Design review of a minibinder against a bacterial HigA family addiction module antidote protein

Target sequence, which may be one domain of this HigA protein: MNMHNPPHPGEFIESIYMEPHGISCRTLATHLGVAASTLNRVVKGKSAVTPEMALRLSKVLGRSPESWLSMQDNYELWQAKQKINLDNVQPIDLHAA

Starting binder, 68 residues: SEKKYTVAEAFEIFEELLKTMSPSEALKEAKELVKGIKDPKSAEKMIRFAVFFVKMELEEERARRARQ

Backbone model:
């Protein structure tokens, strides 16, 4: 499904989990079992939520890993749509045989 | 007086509504909830979160129908 200007998962983590509960990036990273710099890049929108991170986030914060990955995928799809030129890309005819 | 919400409070209410009403009705309620958010950027952020979760729910419903 197409989304207009979807949020990065990092913005969601910060706004819903960290800020309201006074949870620092360092504290959350410790629970996730990752370096604080790794989590900080995700929170700042500089790094993607990978499948491994989605599993860690799901265990620590809840929600399904698929929900975390879908938020990342929709964000990246929107960004790519703003930049890509598909004028010379054509569908393949899979029924020609 | 008038109830004010943080982004997190409004989103929590929205999530409970999404469990009990259609995605489109829950989004309509999210638009009402953000009237209680003072900062316009925070209100916009709440709506962006709500739209994402509404679309996720609609995709899951569509997938269920396609299986049947």

Every structure and effect described here is a computational prediction, not a measurement.

The first design makes the mutation F53L in the starting binder, which is the initial baseline, and predicted affinity falls sharply. F53, on the binder's third helix, rests against target F12 and M71, whereas the leucine variant cannot be placed reliably on the target. Leucine is still hydrophobic, so the size or flat shape of the ring probably matters. F53 stays.

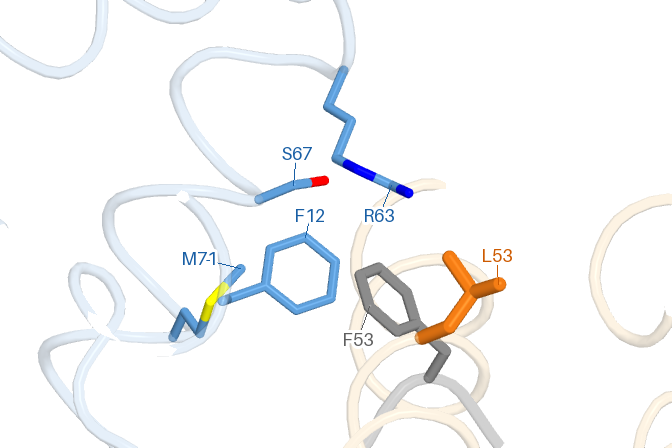
F53L is shown with target F12, R63, S67 and M71, with the old side chain in gray, the new one in orange and target residues in blue. Each close-up shows one of several predicted models, with close polar atoms joined by dashes; the text follows the consensus of the predictions, so the two can differ.

Combining A8S and E15Q on the first helix brings a large fall in predicted affinity. In the baseline, A8 touches target P20 and E15 forms a salt bridge with target R63. The variant has no dependable binding mode. A hydroxyl at a nonpolar contact and the loss of a charge pair could each be costly, but this design cannot separate them. Neither is kept.

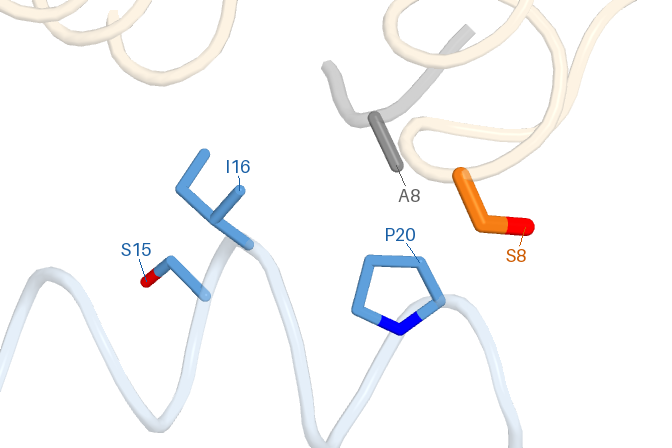
A8S is shown with target S15, I16 and P20.

With V51N, on the third helix, predicted affinity rises. Valine has no consistent contact with the target, and asparagine only grazes target M3. Elsewhere, binder R48 and K55 lose their hydrogen bonds to the backbone of target P6 and N2, respectively. The contacts do not explain the gain. V51N is carried into the new baseline.

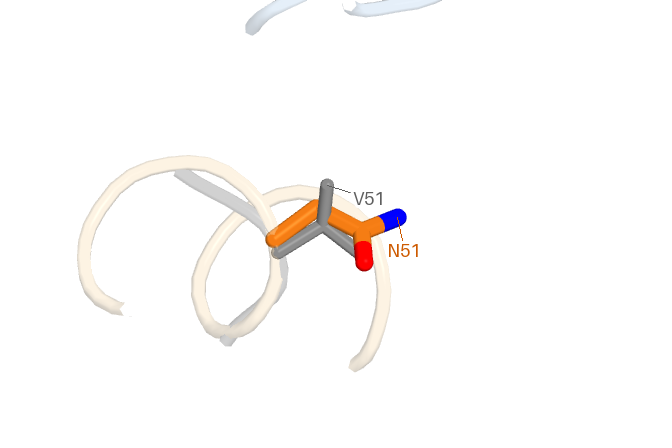
V51N is shown with no target residue near enough to draw.

The next design tries A8L, and predicted affinity falls steeply. Where alanine meets target P20, leucine lies against target I16, Y17 and H21. The surrounding interface shifts too: binder V7 picks up target I16 and P20, binder F11 leaves I16, and binder K45 loses target E11 and trades its hydrogen bond to target S15 for a simple contact. The larger side chain seems to push the binder out of its earlier seating, and the baseline keeps alanine.

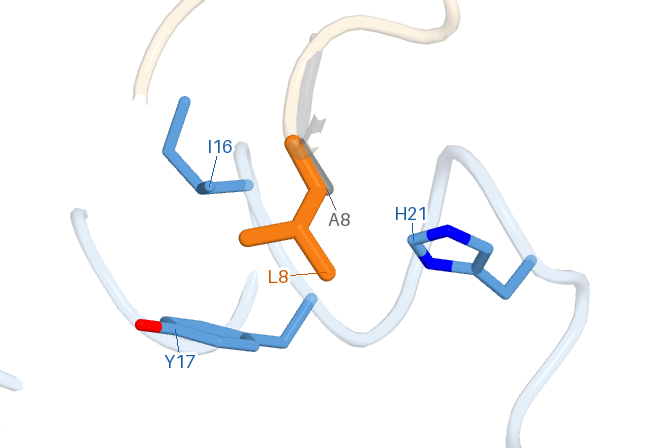
A8L is shown with target I16, Y17 and H21, with the old binder laid onto the new pose.

F11L, on the first helix, lowers predicted affinity. Leucine reaches the same target residues as phenylalanine, F12 and I16, but binder F53 loses target M71 while binder A8 gains I16. The ring may fill this hydrophobic space in a way that also keeps the third helix in position. The mutation is dropped.

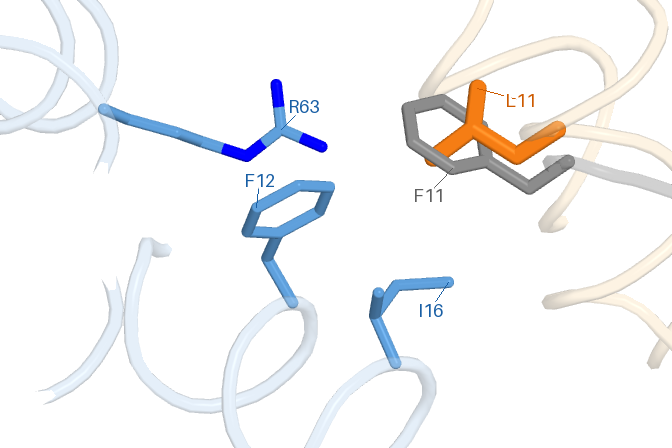
F11L appears beside target F12, I16 and R63.

Predicted affinity falls a long way with V7E. This first-helix valine only brushes target I16, and glutamate adds a hydrogen bond to target S15. A likely cost is that a carboxylate must give up some of its water beside a nonpolar patch, which the hydrogen bond may not repay. V7 is retained.

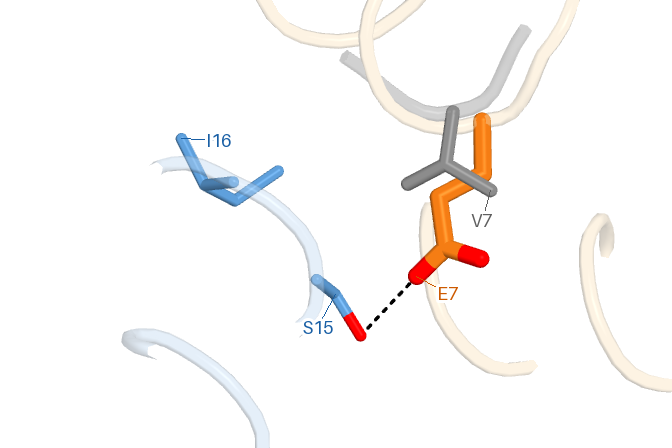
V7E appears beside target S15 and I16.

E15L produces a large drop in predicted affinity. Leucine cannot make the salt bridge from binder E15 to target R63, and no convincing complex emerges. Because this mutation comes alone, it supports the idea that the charge pair helps locate the first helix, in line with the earlier design containing E15Q. The glutamate stays.

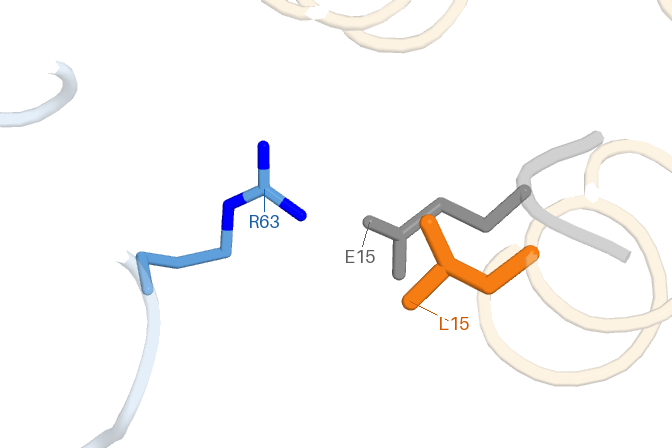
E15L is shown with target R63.

The design with F11W sees predicted affinity fall sharply. Tryptophan still contacts target F12 and I16, but binder K45 loses target E11 and its hydrogen bond to target S15, and binder F52 exchanges target S70 for P6 and P7. The wider ring appears to disturb the fit of the third helix. With leucine also unfavorable, phenylalanine looks like the best match of the three and is kept.

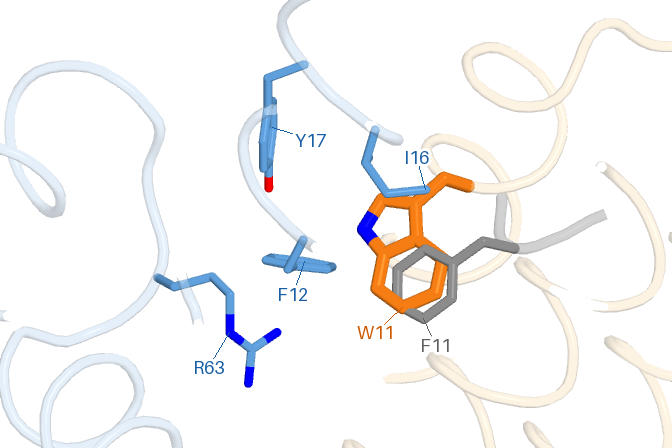
F11W is drawn among target F12, I16, Y17 and R63.

When A8L is paired with N51G, predicted affinity falls far below the baseline. L8 again takes up target I16, Y17 and H21 in place of P20, while binder F11 loses target I16 and binder K45 loses target E11. Glycine gives up the faint contact of N51 with target M3 and may loosen the helix. A8L alone causes a large fall, so the share due to glycine is unknown. Both are discarded.

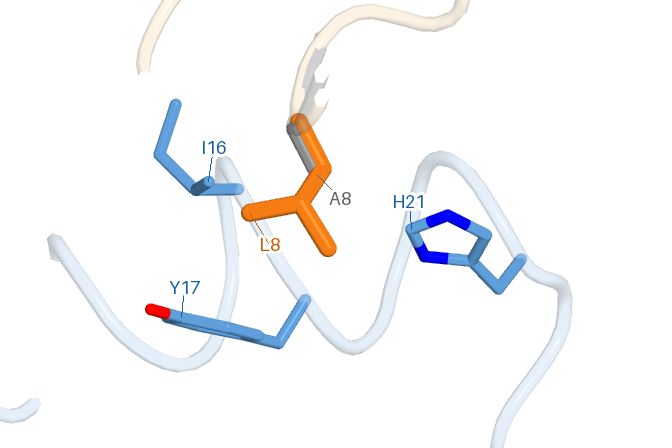
A8L is drawn with target I16, Y17 and H21, with the old binder superimposed on the new pose.

F49L and K55R together, both on the third helix, cut predicted affinity heavily. Baseline F49 is nested among target P7, E11, F12, S15 and I16, while K55 lies on target M3 and hydrogen bonds to target N74. The variant's placement is too uncertain to read. Shrinking such a well-surrounded ring seems the likelier cause, since arginine preserves the charge of lysine, but neither mutation is isolated. The baseline stands.

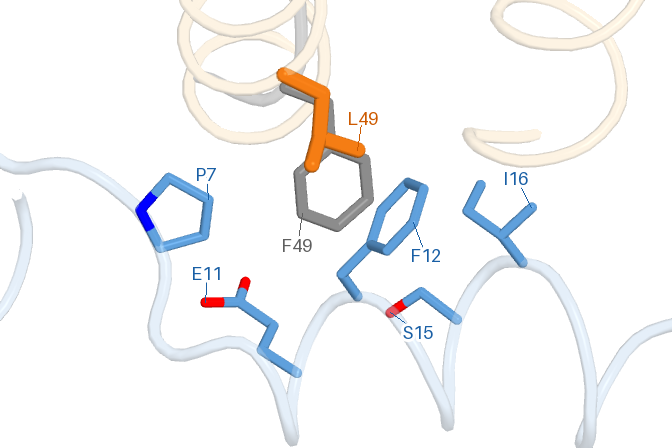
F49L is shown with target P7, E11, F12, S15 and I16.

L58I leaves predicted affinity about level. Neither side chain makes a lasting target contact from this position late in the third helix, which fits the small consequence of exchanging two similar hydrophobic residues. The baseline keeps L58.

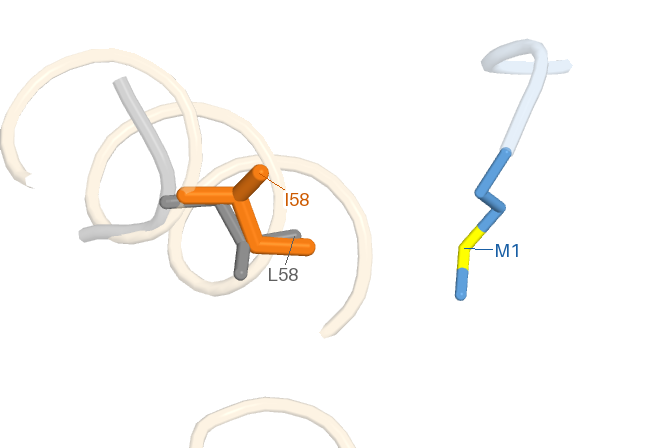
L58I is shown with target M1.

For F11I with F52R, the fall in predicted affinity is large. Binder F11 normally covers target F12 and I16, and binder F52 covers target M3, S70 and M71. With both replaced, the binder finds no well-defined position. The design removes a ring from each contacting helix and brings a charge to a site lined with methionines, so either change could be responsible. Neither is adopted.

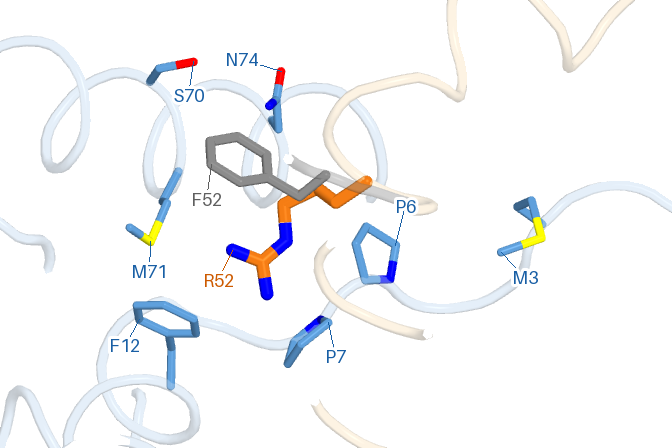
F52R is drawn with target residues including M3, F12, S70, M71 and N74.

For L27F with M56E, predicted affinity rises. Position 27, on the second helix, makes no regular target contact before or after. At position 56, methionine rests on target S70 in the baseline, while glutamate sits against target S67 and hydrogen bonds to it. A carboxylate is a natural partner for a serine hydroxyl, which makes M56E a plausible source of the gain, although L27F could contribute through the binder's own fold. Both mutations join V51N in the baseline.

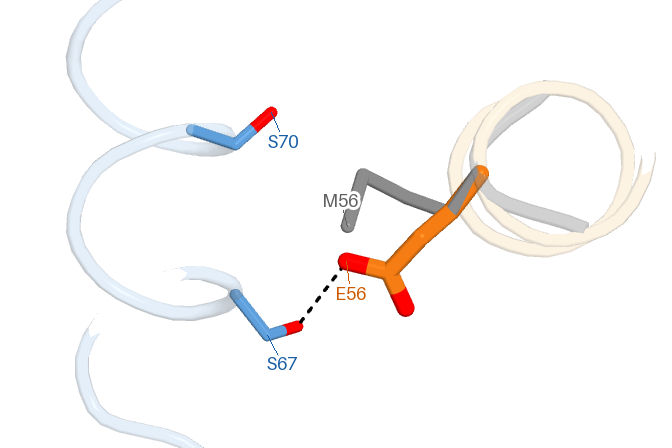
M56E appears beside target S67 and S70.

The design carrying V54A and R67L shows essentially unchanged predicted affinity. Neither third-helix position engages the target consistently, with the old side chains or the new. Binder E59 gains a contact with target M1, with no evident net benefit. These mutations are not carried forward.

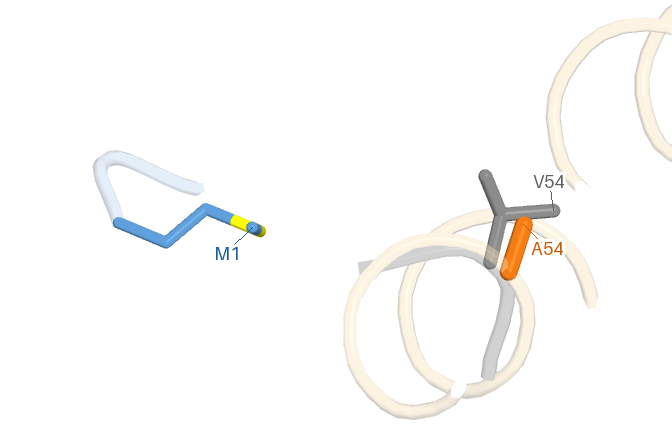
V54A is shown with target M1.

F49D plus F53Y sends predicted affinity steeply down. In this baseline, F49 occupies the patch around target P7, F12 and I16, and F53 contacts target F12, R63 and M71. No trustworthy arrangement is predicted for the variant. Aspartate puts a short, charged group where a ring was, and tyrosine adds a hydroxyl that would need a partner if buried. Both may suit this largely nonpolar surface poorly, and both phenylalanines stay.

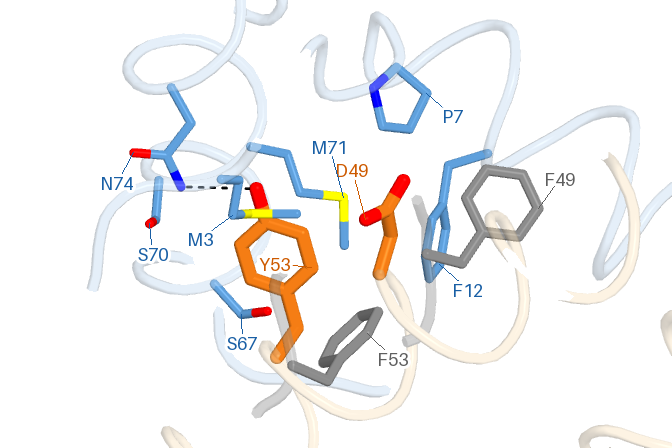
F53Y and F49D are drawn with target residues including P7, F12, S67 and M71.

Predicted affinity also falls heavily with A8L and E59R. Leucine once more swaps target P20 for I16, Y17 and H21, and binder K45 and F52 lose target E11 and S70, respectively. E59 has no stable contact, and arginine only skims target M1 and N74. Binder E56 gains a hydrogen bond to S70, yet the loss remains large. The pattern resembles A8L alone, suggesting that leucine is the main problem. The baseline is unchanged.

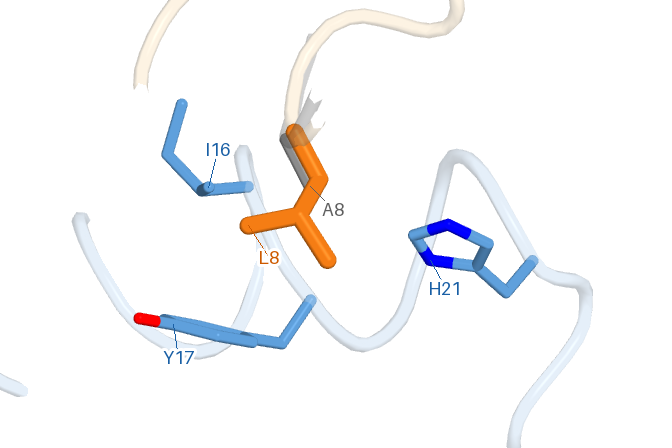
A8L appears with target I16, Y17 and H21, with the old binder overlaid on the new pose.

R48Q with F52K gives a large fall in predicted affinity. Binder R48 forms a salt bridge with target E11, hydrogen bonds to the backbone of target N5 and lies along target P7. Glutamine is shorter and cannot supply the charge. Lysine, meanwhile, replaces the ring against target M3, S70 and M71 with a flexible, charged chain. The complex becomes too uncertain to interpret, and the loss cannot be assigned to either mutation. Both are set aside.

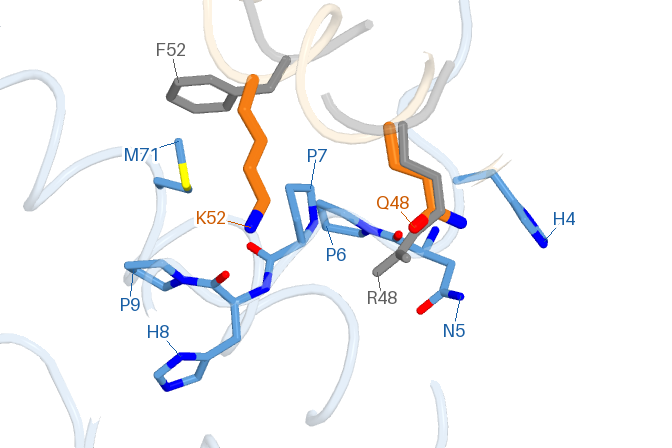
F52K and R48Q are shown with target residues including N5, P6, P7 and M71, with the variant laid onto the earlier design's pose.

Under F49M and F53W, predicted affinity drops sharply. The baseline rings both press on target F12, with F49 extending to target P7 and I16 and F53 to target R63 and M71. The variant does not settle into a credible complex. Since both replacements are hydrophobic, shape probably matters at one or both positions, beyond simply being nonpolar. Neither mutation is kept.

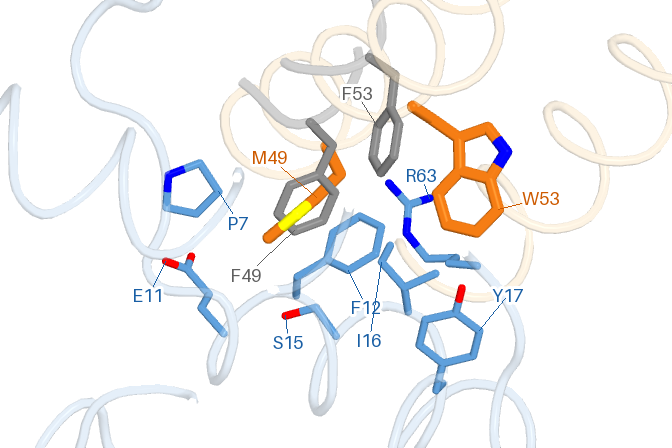
F49M and F53W are drawn with target residues including P7, F12, I16 and R63.

A8G combined with E56F lowers predicted affinity. Glycine has only marginal contact with target I16 and P20, where alanine sits against P20. Phenylalanine spreads over target E66, S67 and S70 but lacks the glutamate's hydrogen bond to S67. The fall could reflect that missing bond, the missing methyl group or glycine's weak preference for helices. The baseline retains A8 and E56.

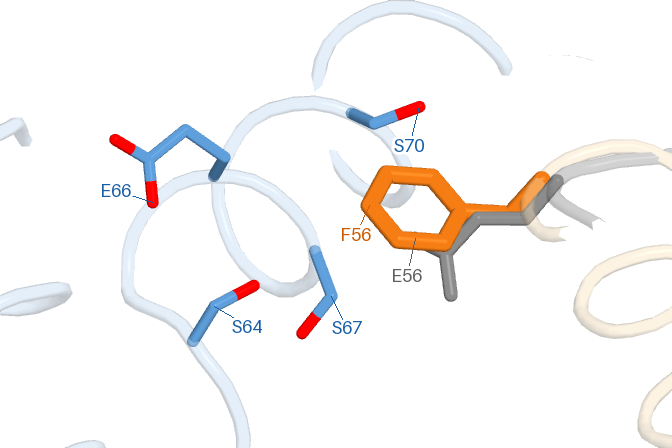
E56F appears beside target S64, E66, S67 and S70.

The best design overall carries L27F, V51N and M56E. Its predicted affinity is far above that of the starting binder, and its interface is modelled with confidence.

Final sequence: SEKKYTVAEAFEIFEELLKTMSPSEAFKEAKELVKGIKDPKSAEKMIRFANFFVKEELEEERARRARQ

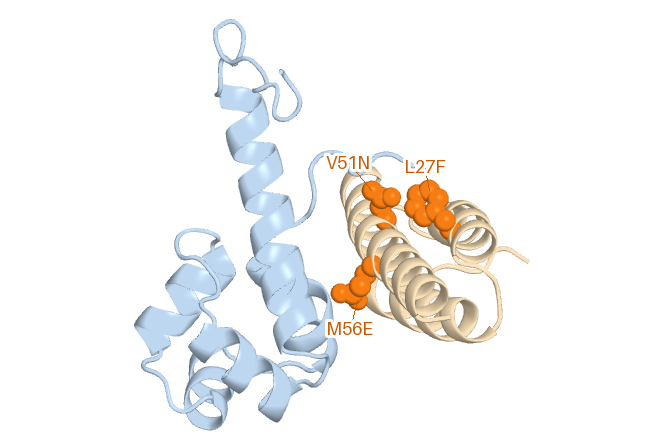
The final complex shows the target in pale blue and the binder in pale orange, with the side chains changed by L27F, V51N and M56E as orange spheres.

The predictions favor a binder that presents a cluster of phenylalanines to the hydrophobic surface around target F12, I16 and M71. Binder F11 covers F12 and I16, F49 spans the patch from P7 to I16, F52 meets M3, S70 and M71, and F53 sits against F12, R63 and M71. Single mutations support phenylalanine at positions 11 and 53, while the evidence at 49 and 52 comes only from paired changes. Beside this cluster, binder position 8 does best with a small alanine against target P20.

Around the hydrophobic center, the favored design matches polar partners. Acidic binder E15 pairs with target R63, and basic binder R48 pairs with target E11 and reaches the backbone of target N5. Binder K45 hydrogen bonds to target S15, though it is never mutated. Binder E56 hydrogen bonds to target S67, with its benefit seen only alongside F27. Binder N51 is also worth keeping, even though its contacts offer no clear reason.

The predictions argue against resizing the interface rings or replacing them with charged residues, putting leucine at position 8, placing an acid at position 7 and removing the acid at position 15. New contacts alone are a poor guide, as A8L and V7E show. The gains in predicted affinity come from changes outside the aromatic cluster that leave its fit intact.